The starting design is a nanobody that sits with all three CDR loops against a mostly helical face of its target, a STAS domain-containing protein from Nocardia.

Target: MTDFRSTSRVSATGATPTCVIAGEIDIRTVEGFRSTLLGALRSGEPAIVDLTRVTFFGVAGLRALVEARDYAAAQQISMWIIGSHCVERLLVVAGLGDDFGIRR

Starting nanobody: QVQLQESGGGLVAAGGSLRLSCAASGNVSRIILTGWYRQAPGKERELVASIFKAGVTDYADSVKGRFTISRDNAKNTVYLAMASLKPEDTAVYYCAAVSLDGYGDSLEGTDDVDYWGQGTQVTVSS

Here is the predicted structure of the unmutated complex.
Amino acid sequence: MTDFRSTSRVSATGATPTCVIAGEIDIRTVEGFRSTLLGALRSGEPAIVDLTRVTFFGVAGLRALVEARDYAAAQQISMWIIGSHCVERLLVVAGLGDDFGIRR
Amino acid sequence: QVQLQESGGGLVAAGGSLRLSCAASGNVSRIILTGWYRQAPGKERELVASIFKAGVTDYADSVKGRFTISRDNAKNTVYLAMASLKPEDTAVYYCAAVSLDGYGDSLEGTDDVDYWGQGTQVTVSS
Repeated sequence: MTDFRSTSRVSATGATPTCVIAGEIDIRTVEGFRSTLLGALRSGEPAIVDLTRVTFFGVAGLRALVEARDYAAAQQISMWIIGSHCVERLLVVAGLGDDFGIRR
Repeated sequence: QVQLQESGGGLVAAGGSLRLSCAASGNVSRIILTGWYRQAPGKERELVASIFKAGVTDYADSVKGRFTISRDNAKNTVYLAMASLKPEDTAVYYCAAVSLDGYGDSLEGTDDVDYWGQGTQVTVSS
């Protein structure tokens, strides 16, 4: 049984809210992932998307991440990503390794 | 959209070599994964080899050491160099792609493929 989970929390410093996402991001869970990403950006405030607890990340997740990045750029919202190994690997092999700001 | 055009198939003697080409046109910058499937008569399509945009490759066990997938980004073309061909390699070979603009998730199943070519026949004679 594969689960997707998300929470929002203010960082320890309180400066930038962090959207924490865990679990597997695939075709079954990607709509929840996409909604969570876009929801984190709708306030117009900068966001950190913490994917360090993501254990599987497929092309569906990659598309959602690219969509969120493009939305953020269009709205001039700063967005940073902290990846797990599987997230970072997919970004690199897809030719997007440099496209998402913070790597750790 | 993306169009894929295969070429390079034909008749070849066992032990021989062929190079297949898959030329992509349309929104090709969004393609992230390209591969070759093959389908022998009466069988399901099977993945033979794949290559990510950044050049990472994978191969079916049945072709490792004999087939090499590569890409030329300037020409938007992916190649399958086939060596030491065997009669069991006889099949229609199809180019397949997954794109950021599509819905496919991988090349592990035919339902996950966003774009298909029309196919090119490879026949290996005894």

Numbering is sequential along each chain, with no antibody scheme. In CDR1, I32 rests on target V59 and A94. In CDR2, F52, A54 and V56 gather around target V93, while K53 lies against target A94. CDR3 holds target R63 through backbone hydrogen bonds from S99, L100, G102 and G104 and a salt bridge from D114.

All structures and binding effects here are computed by a model, not measured. Each round changes the template, meaning the best nanobody so far, and is judged against it.

## Round 1: Two glutamines

Binder V98 grazes target V59 and R63, and the G104 backbone bonds to that arginine. What happens with V to Q at position 98 and G to Q at position 104?

The result is a large predicted loss. The variant cannot be placed confidently, so no contacts explain it.

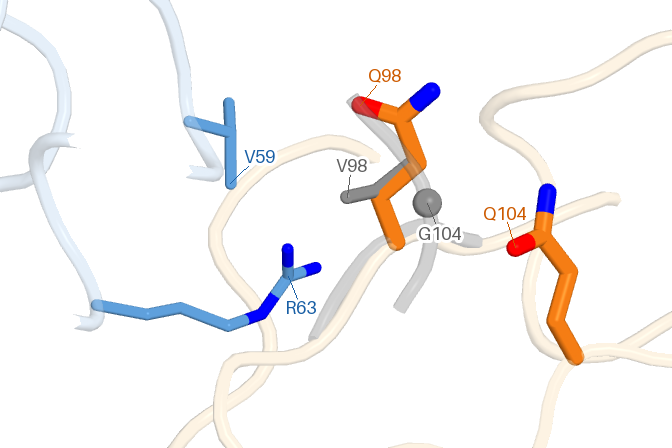
The glutamines at 98 and 104, laid onto the template's pose near target V59 and R63, with old side chains gray, new ones orange and target residues blue. These views use one predicted model apiece and draw its polar contacts as dashes; only those that persist from model to model count as bonds in the text.

## Round 2: Two tryptophans

Binder I32 lies against target V59 and A94, while V98 makes only glancing contact. How does the design take I to W at position 32 and V to W at position 98?

This is predicted to be severely damaging, and no reliable pose emerges. The two bulky rings may simply not fit.

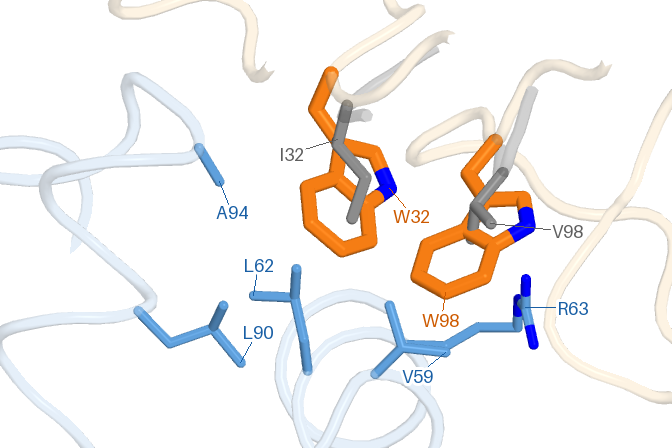
The tryptophans at 32 and 98, with target V59, R63 and A94.

## Round 3: Tryptophan and serine

Binder F52 rests on target V93, and Y103 brushes target R63. What follows from F to W at position 52 and Y to S at position 103?

A predicted gain follows, and both changes enter the template. W52 reaches target L90 as well as V93, while S103 remains marginal. The wider ring plausibly covers more nonpolar surface, though neither change is tested alone.

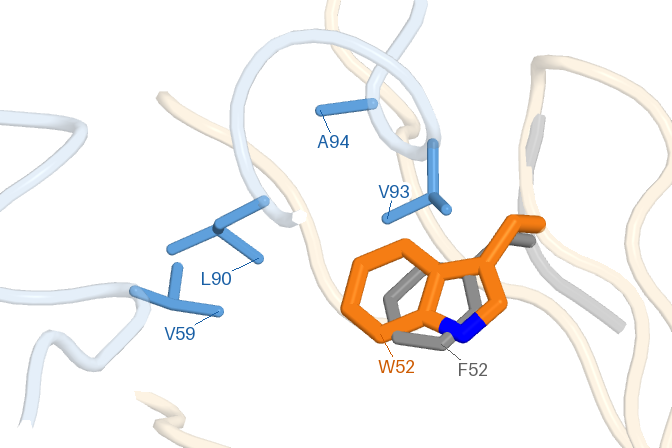
F to W at position 52, with target V59, L90, V93 and A94.

## Round 4: Moving the tryptophan

Binder W52 now spans target L90 and V93, and S103 skims target R63. What about W to F at position 52 with S to W at position 103?

The predicted loss is large. F52 keeps only target V93, binder K53 leaves target A94, and W103 hardly meets the target. A tryptophan seems useful only where it has a surface to cover.

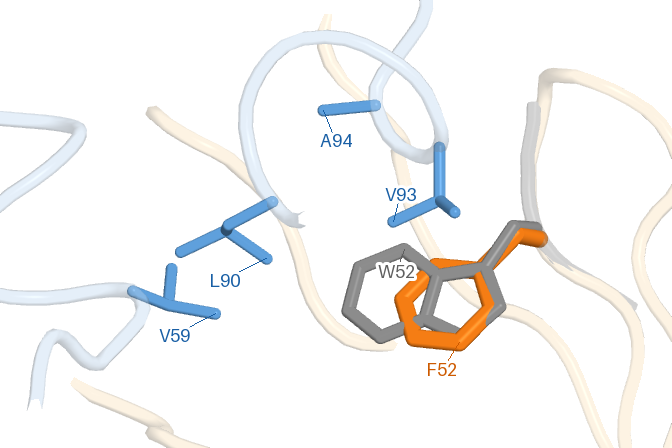
W to F at position 52, with target L90 and V93.

## Round 5: The CDR3 glycines

Binder G102 and G104 both offer backbone hydrogen bonds to target R63. What comes of G to Q at position 102 and G to M at position 104?

The pair is predicted to be damaging. M104 finds target A60, but both bonds disappear, along with the one from binder L100. Added side chains probably reshape the loop.

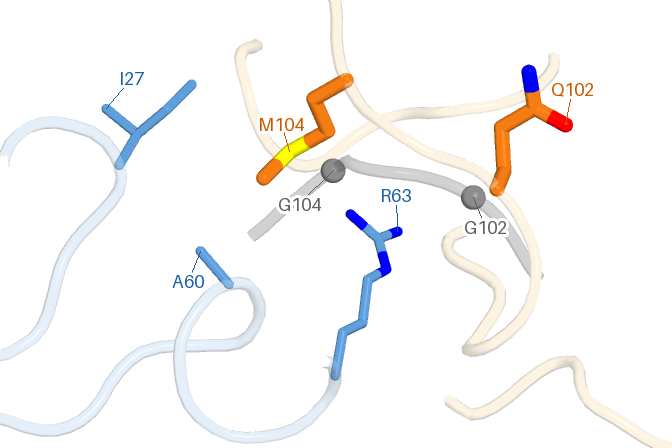
Q102 and M104 near target I27, A60 and R63, with the old binder laid onto the new pose.

## Round 6: Isoleucine and asparagine

Binder V56 touches target V93, and G102 bonds to target R63. How do V to I at position 56 and G to N at position 102 fare?

They bring a predicted loss. I56 keeps its contact, but binder positions 100, 102 and 104 lose their bonds to the arginine, which casts suspicion on the glycine replacement.

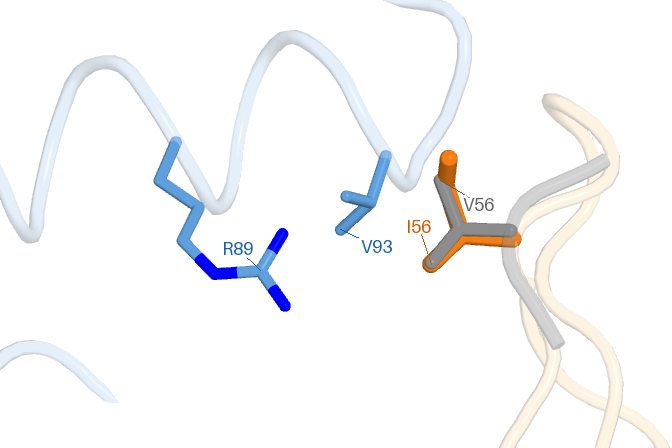
V to I at position 56, with target R89 and V93.

## Round 7: Asparagine and histidine

Beside the bond from binder G102, S103 scarcely reaches target R63. What if G to N at position 102 comes with S to H at position 103?

This is predicted to be damaging. Both new residues make backbone bonds to the arginine, so the contacts do not explain the result.

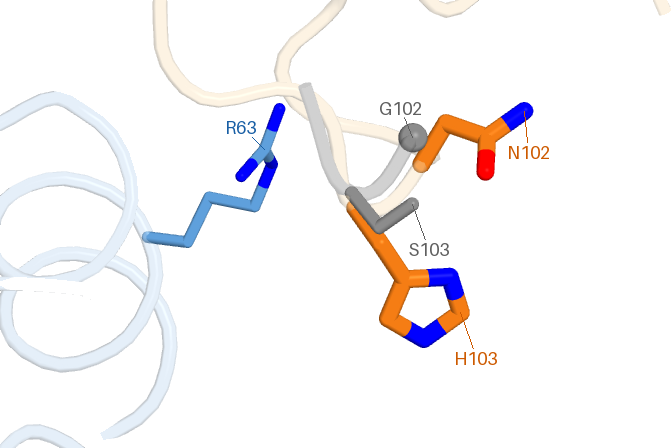
The changes to N102 and H103, beside target R63.

## Round 8: Serine and glutamate

The template still has G102 bonded to target R63 and S103 at its fringe. Where do G to S at position 102 and S to E at position 103 lead?

They lead to a predicted loss. Both backbones bond to the arginine, but the glutamate forms no salt bridge. Perhaps the loop's preferred shape comes more easily with glycine at 102.

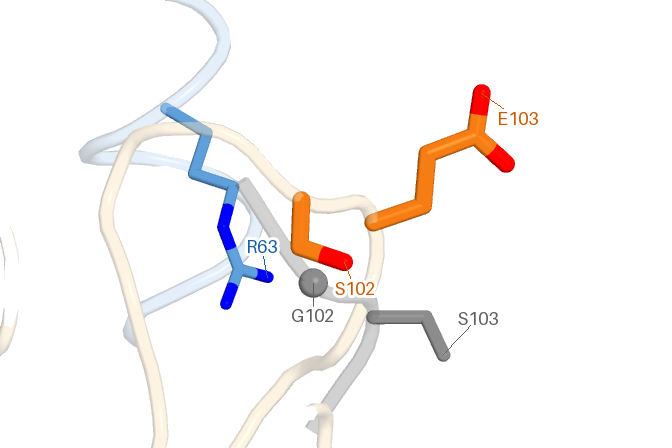
The changes to S102 and E103, beside target R63.

## Round 9: Aspartate and asparagine

Binder I32 covers target V59 and A94, and G104 bonds to target R63. What is the effect of I to D at position 32 and G to N at position 104?

The predicted loss is large, with no dependable pose. Burying a charge against nonpolar residues is a likely cost, though losing the glycine may also matter.

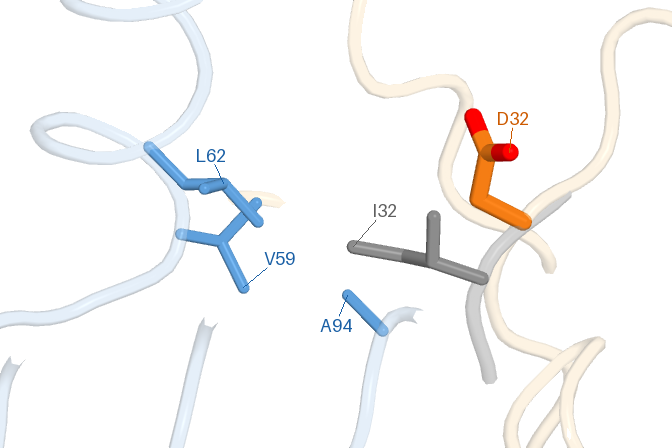
I to D at position 32, with target V59, L62 and A94.

## Round 10: Serine and phenylalanine

While I32 meets target V59 and A94, binder L100 leans on target L62 and bonds to R63. What do I to S at position 32 and L to F at position 100 do?

They are predicted to be highly damaging, and the placement becomes uncertain. Serine may cover too little, or the rigid ring may fit poorly.

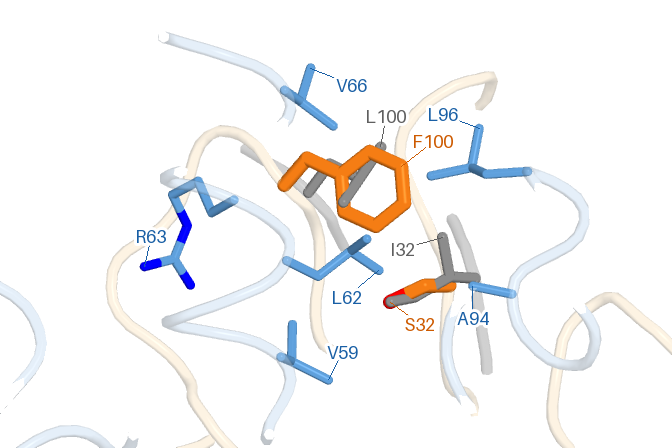
The changes to S32 and F100, with target V59, L62, A94 and L96.

## Round 11: Along CDR2

Binder A54 and V56 both touch target V93, and A54 also bonds to it backbone to backbone. How about A to V at position 54 and V to E at position 56?

A predicted loss results. The old contacts survive, V54 adds target V92, and E56 forms a salt bridge with target R89. These contacts leave the outcome unexplained, though stripping water from glutamate may cost more than the bridge repays.

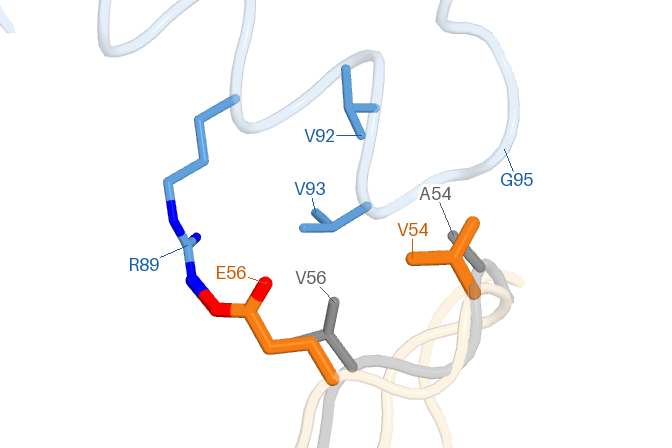
The changes to V54 and E56, with target R89, V92 and V93.

## Round 12: Asparagine and alanine

Binder I32 sits on target V59 and A94, whereas D101 only grazes target R63. What happens with I to N at position 32 and D to A at position 101?

The combination is predicted to be severely damaging and yields no trustworthy pose. Every replacement of I32 so far ends this way, suggesting that its size and nonpolar character both matter, although each comes with a second change.

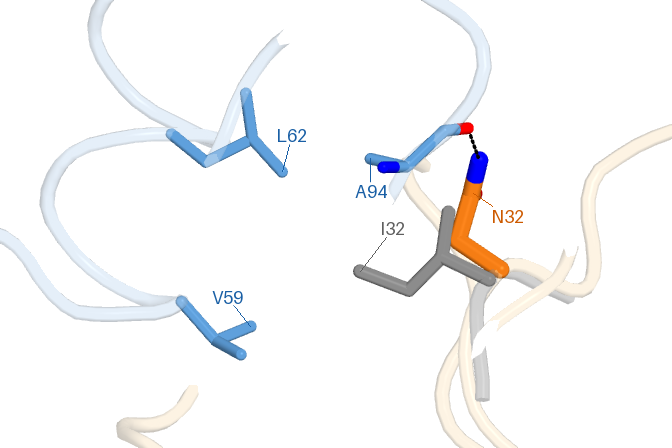
I to N at position 32, with target V59, L62 and A94.

## Round 13: Two leucines

In the template, D105 hydrogen-bonds to the backbone of target V59, and V98 skims target V59 and R63. What comes of V to L at position 98 and D to L at position 105?

The pair is predicted to be advantageous, and both leucines join the template. L105 settles against target I27, while L98 has no lasting target contact. A nonpolar contact may be worth more here than a hydrogen bond from a partly buried charge, but L98 could also help by shaping the loop.

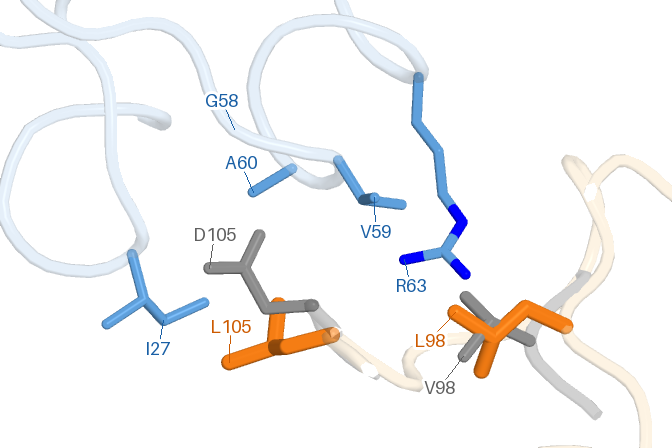
The leucines at 98 and 105, with target I27, V59, A60 and R63.

## Round 14: Glutamine and valine

Binder S99 and G104 each bond to target R63 through the backbone. How do S to Q at position 99 and G to V at position 104 fare?

They give a large predicted loss. Q99 keeps its bond, but V104 only brushes target E31 and R63. Binder I32 also leaves target V59, and K53 loses a backbone bond to target V93. A branched residue in this loop may shift the whole nanobody.

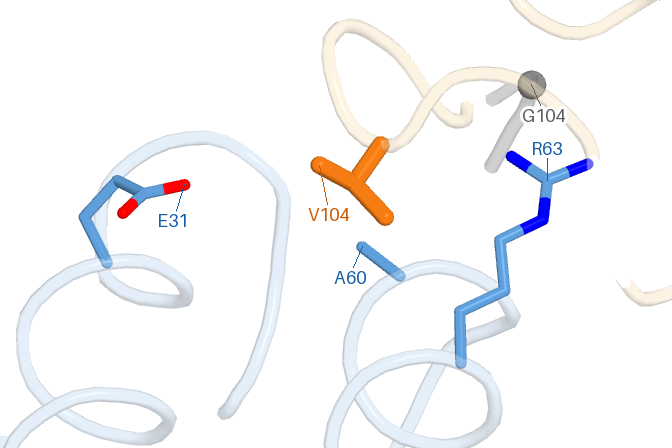
G to V at position 104 near target E31, A60 and R63, with the old binder laid onto the new pose.

## Round 15: Proline and aspartate

Binder W52 covers target L90 and V93, and L105 meets target I27. What follows from W to P at position 52 and L to D at position 105?

This is predicted to be strongly damaging. D105 touches target I27 and bonds to the backbones of V59 and A60. P52 retains only target V93, against which binder A54 and V56 no longer pack, so proline probably distorts CDR2.

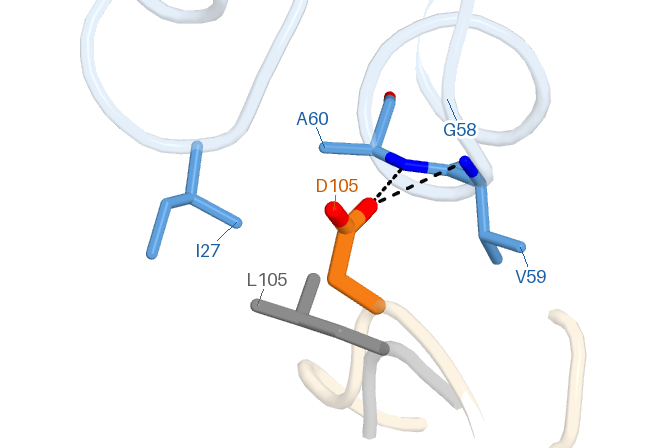
L to D at position 105, with target I27, V59 and A60.

## Round 16: Two alanines

Binder L100 now lies against target L62 and L96 and, like G102, bonds to target R63. What about L to A at position 100 and G to A at position 102?

A large predicted loss results. A100 touches target V66 instead, and both bonds vanish. Binder W52 picks up target A94, but I32 loses target V59. Alanine at 100 is probably too short to anchor the loop, and the change at 102 may add strain.

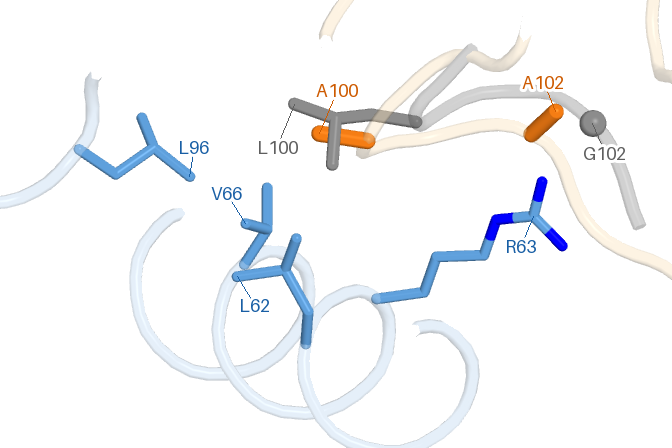
The alanines at 100 and 102, with target L62, R63, V66 and L96.

## Round 17: Glutamine and glycine

Binder R30 sits near another positive charge, target R69, while L100 engages target L62, L96 and R63. Where do R to Q at position 30 and L to G at position 100 lead?

They are predicted to be very damaging, leaving no credible pose. Losing the leucine likely outweighs any relief from charge repulsion.

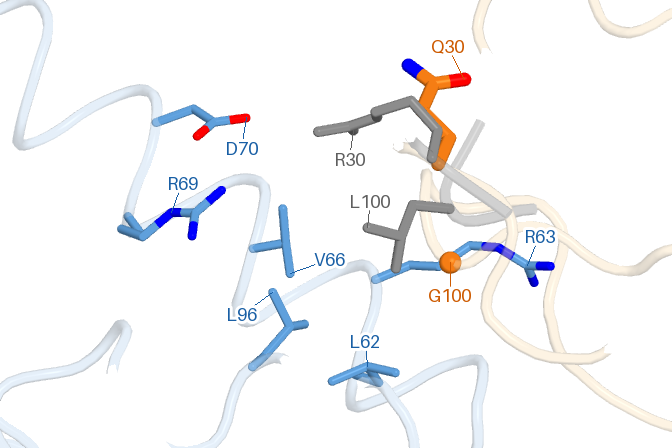
Q30 and G100, laid onto the template's pose near target L62, R63, R69 and L96.

## What the target wants

The best design is the template from round 13, which carries W52, L98, S103 and L105. It has a confidently modelled interface and shows a large predicted gain over the start.

Final nanobody: QVQLQESGGGLVAAGGSLRLSCAASGNVSRIILTGWYRQAPGKERELVASIWKAGVTDYADSVKGRFTISRDNAKNTVYLAMASLKPEDTAVYYCAALSLDGSGLSLEGTDDVDYWGQGTQVTVSS

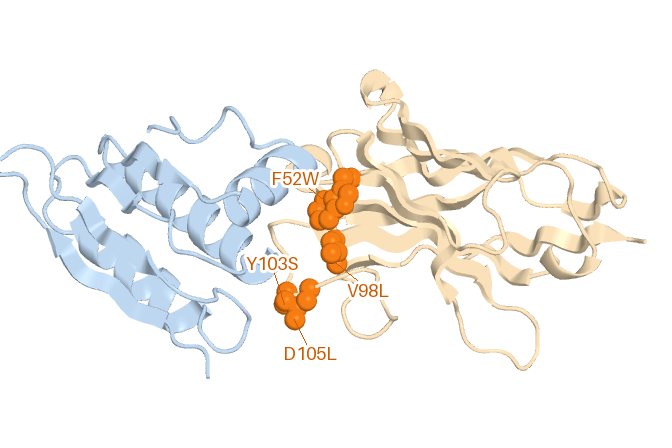
The final complex, with the target pale blue, the binder pale orange and side chains that differ from the start as orange spheres.

The predictions favor well-fitted nonpolar side chains: binder I32 on target V59 and A94, W52 on target L90 and V93, L100 on target L62 and L96, and L105 on target I27. In CDR2, they favor compact A54 and V56, with the K53 and A54 backbones bonded to target V93. Target R63 is best held by binder D114 and the backbone at 99, 100, 102 and 104, with glycine kept at the last two.

Because changes come in pairs, lessons about single positions remain inferences. Within that limit, the predictions argue against polar or very bulky residues at 32, smaller ones at 52 or 100, and side chains at 102 or 104, even when these seem to add a contact.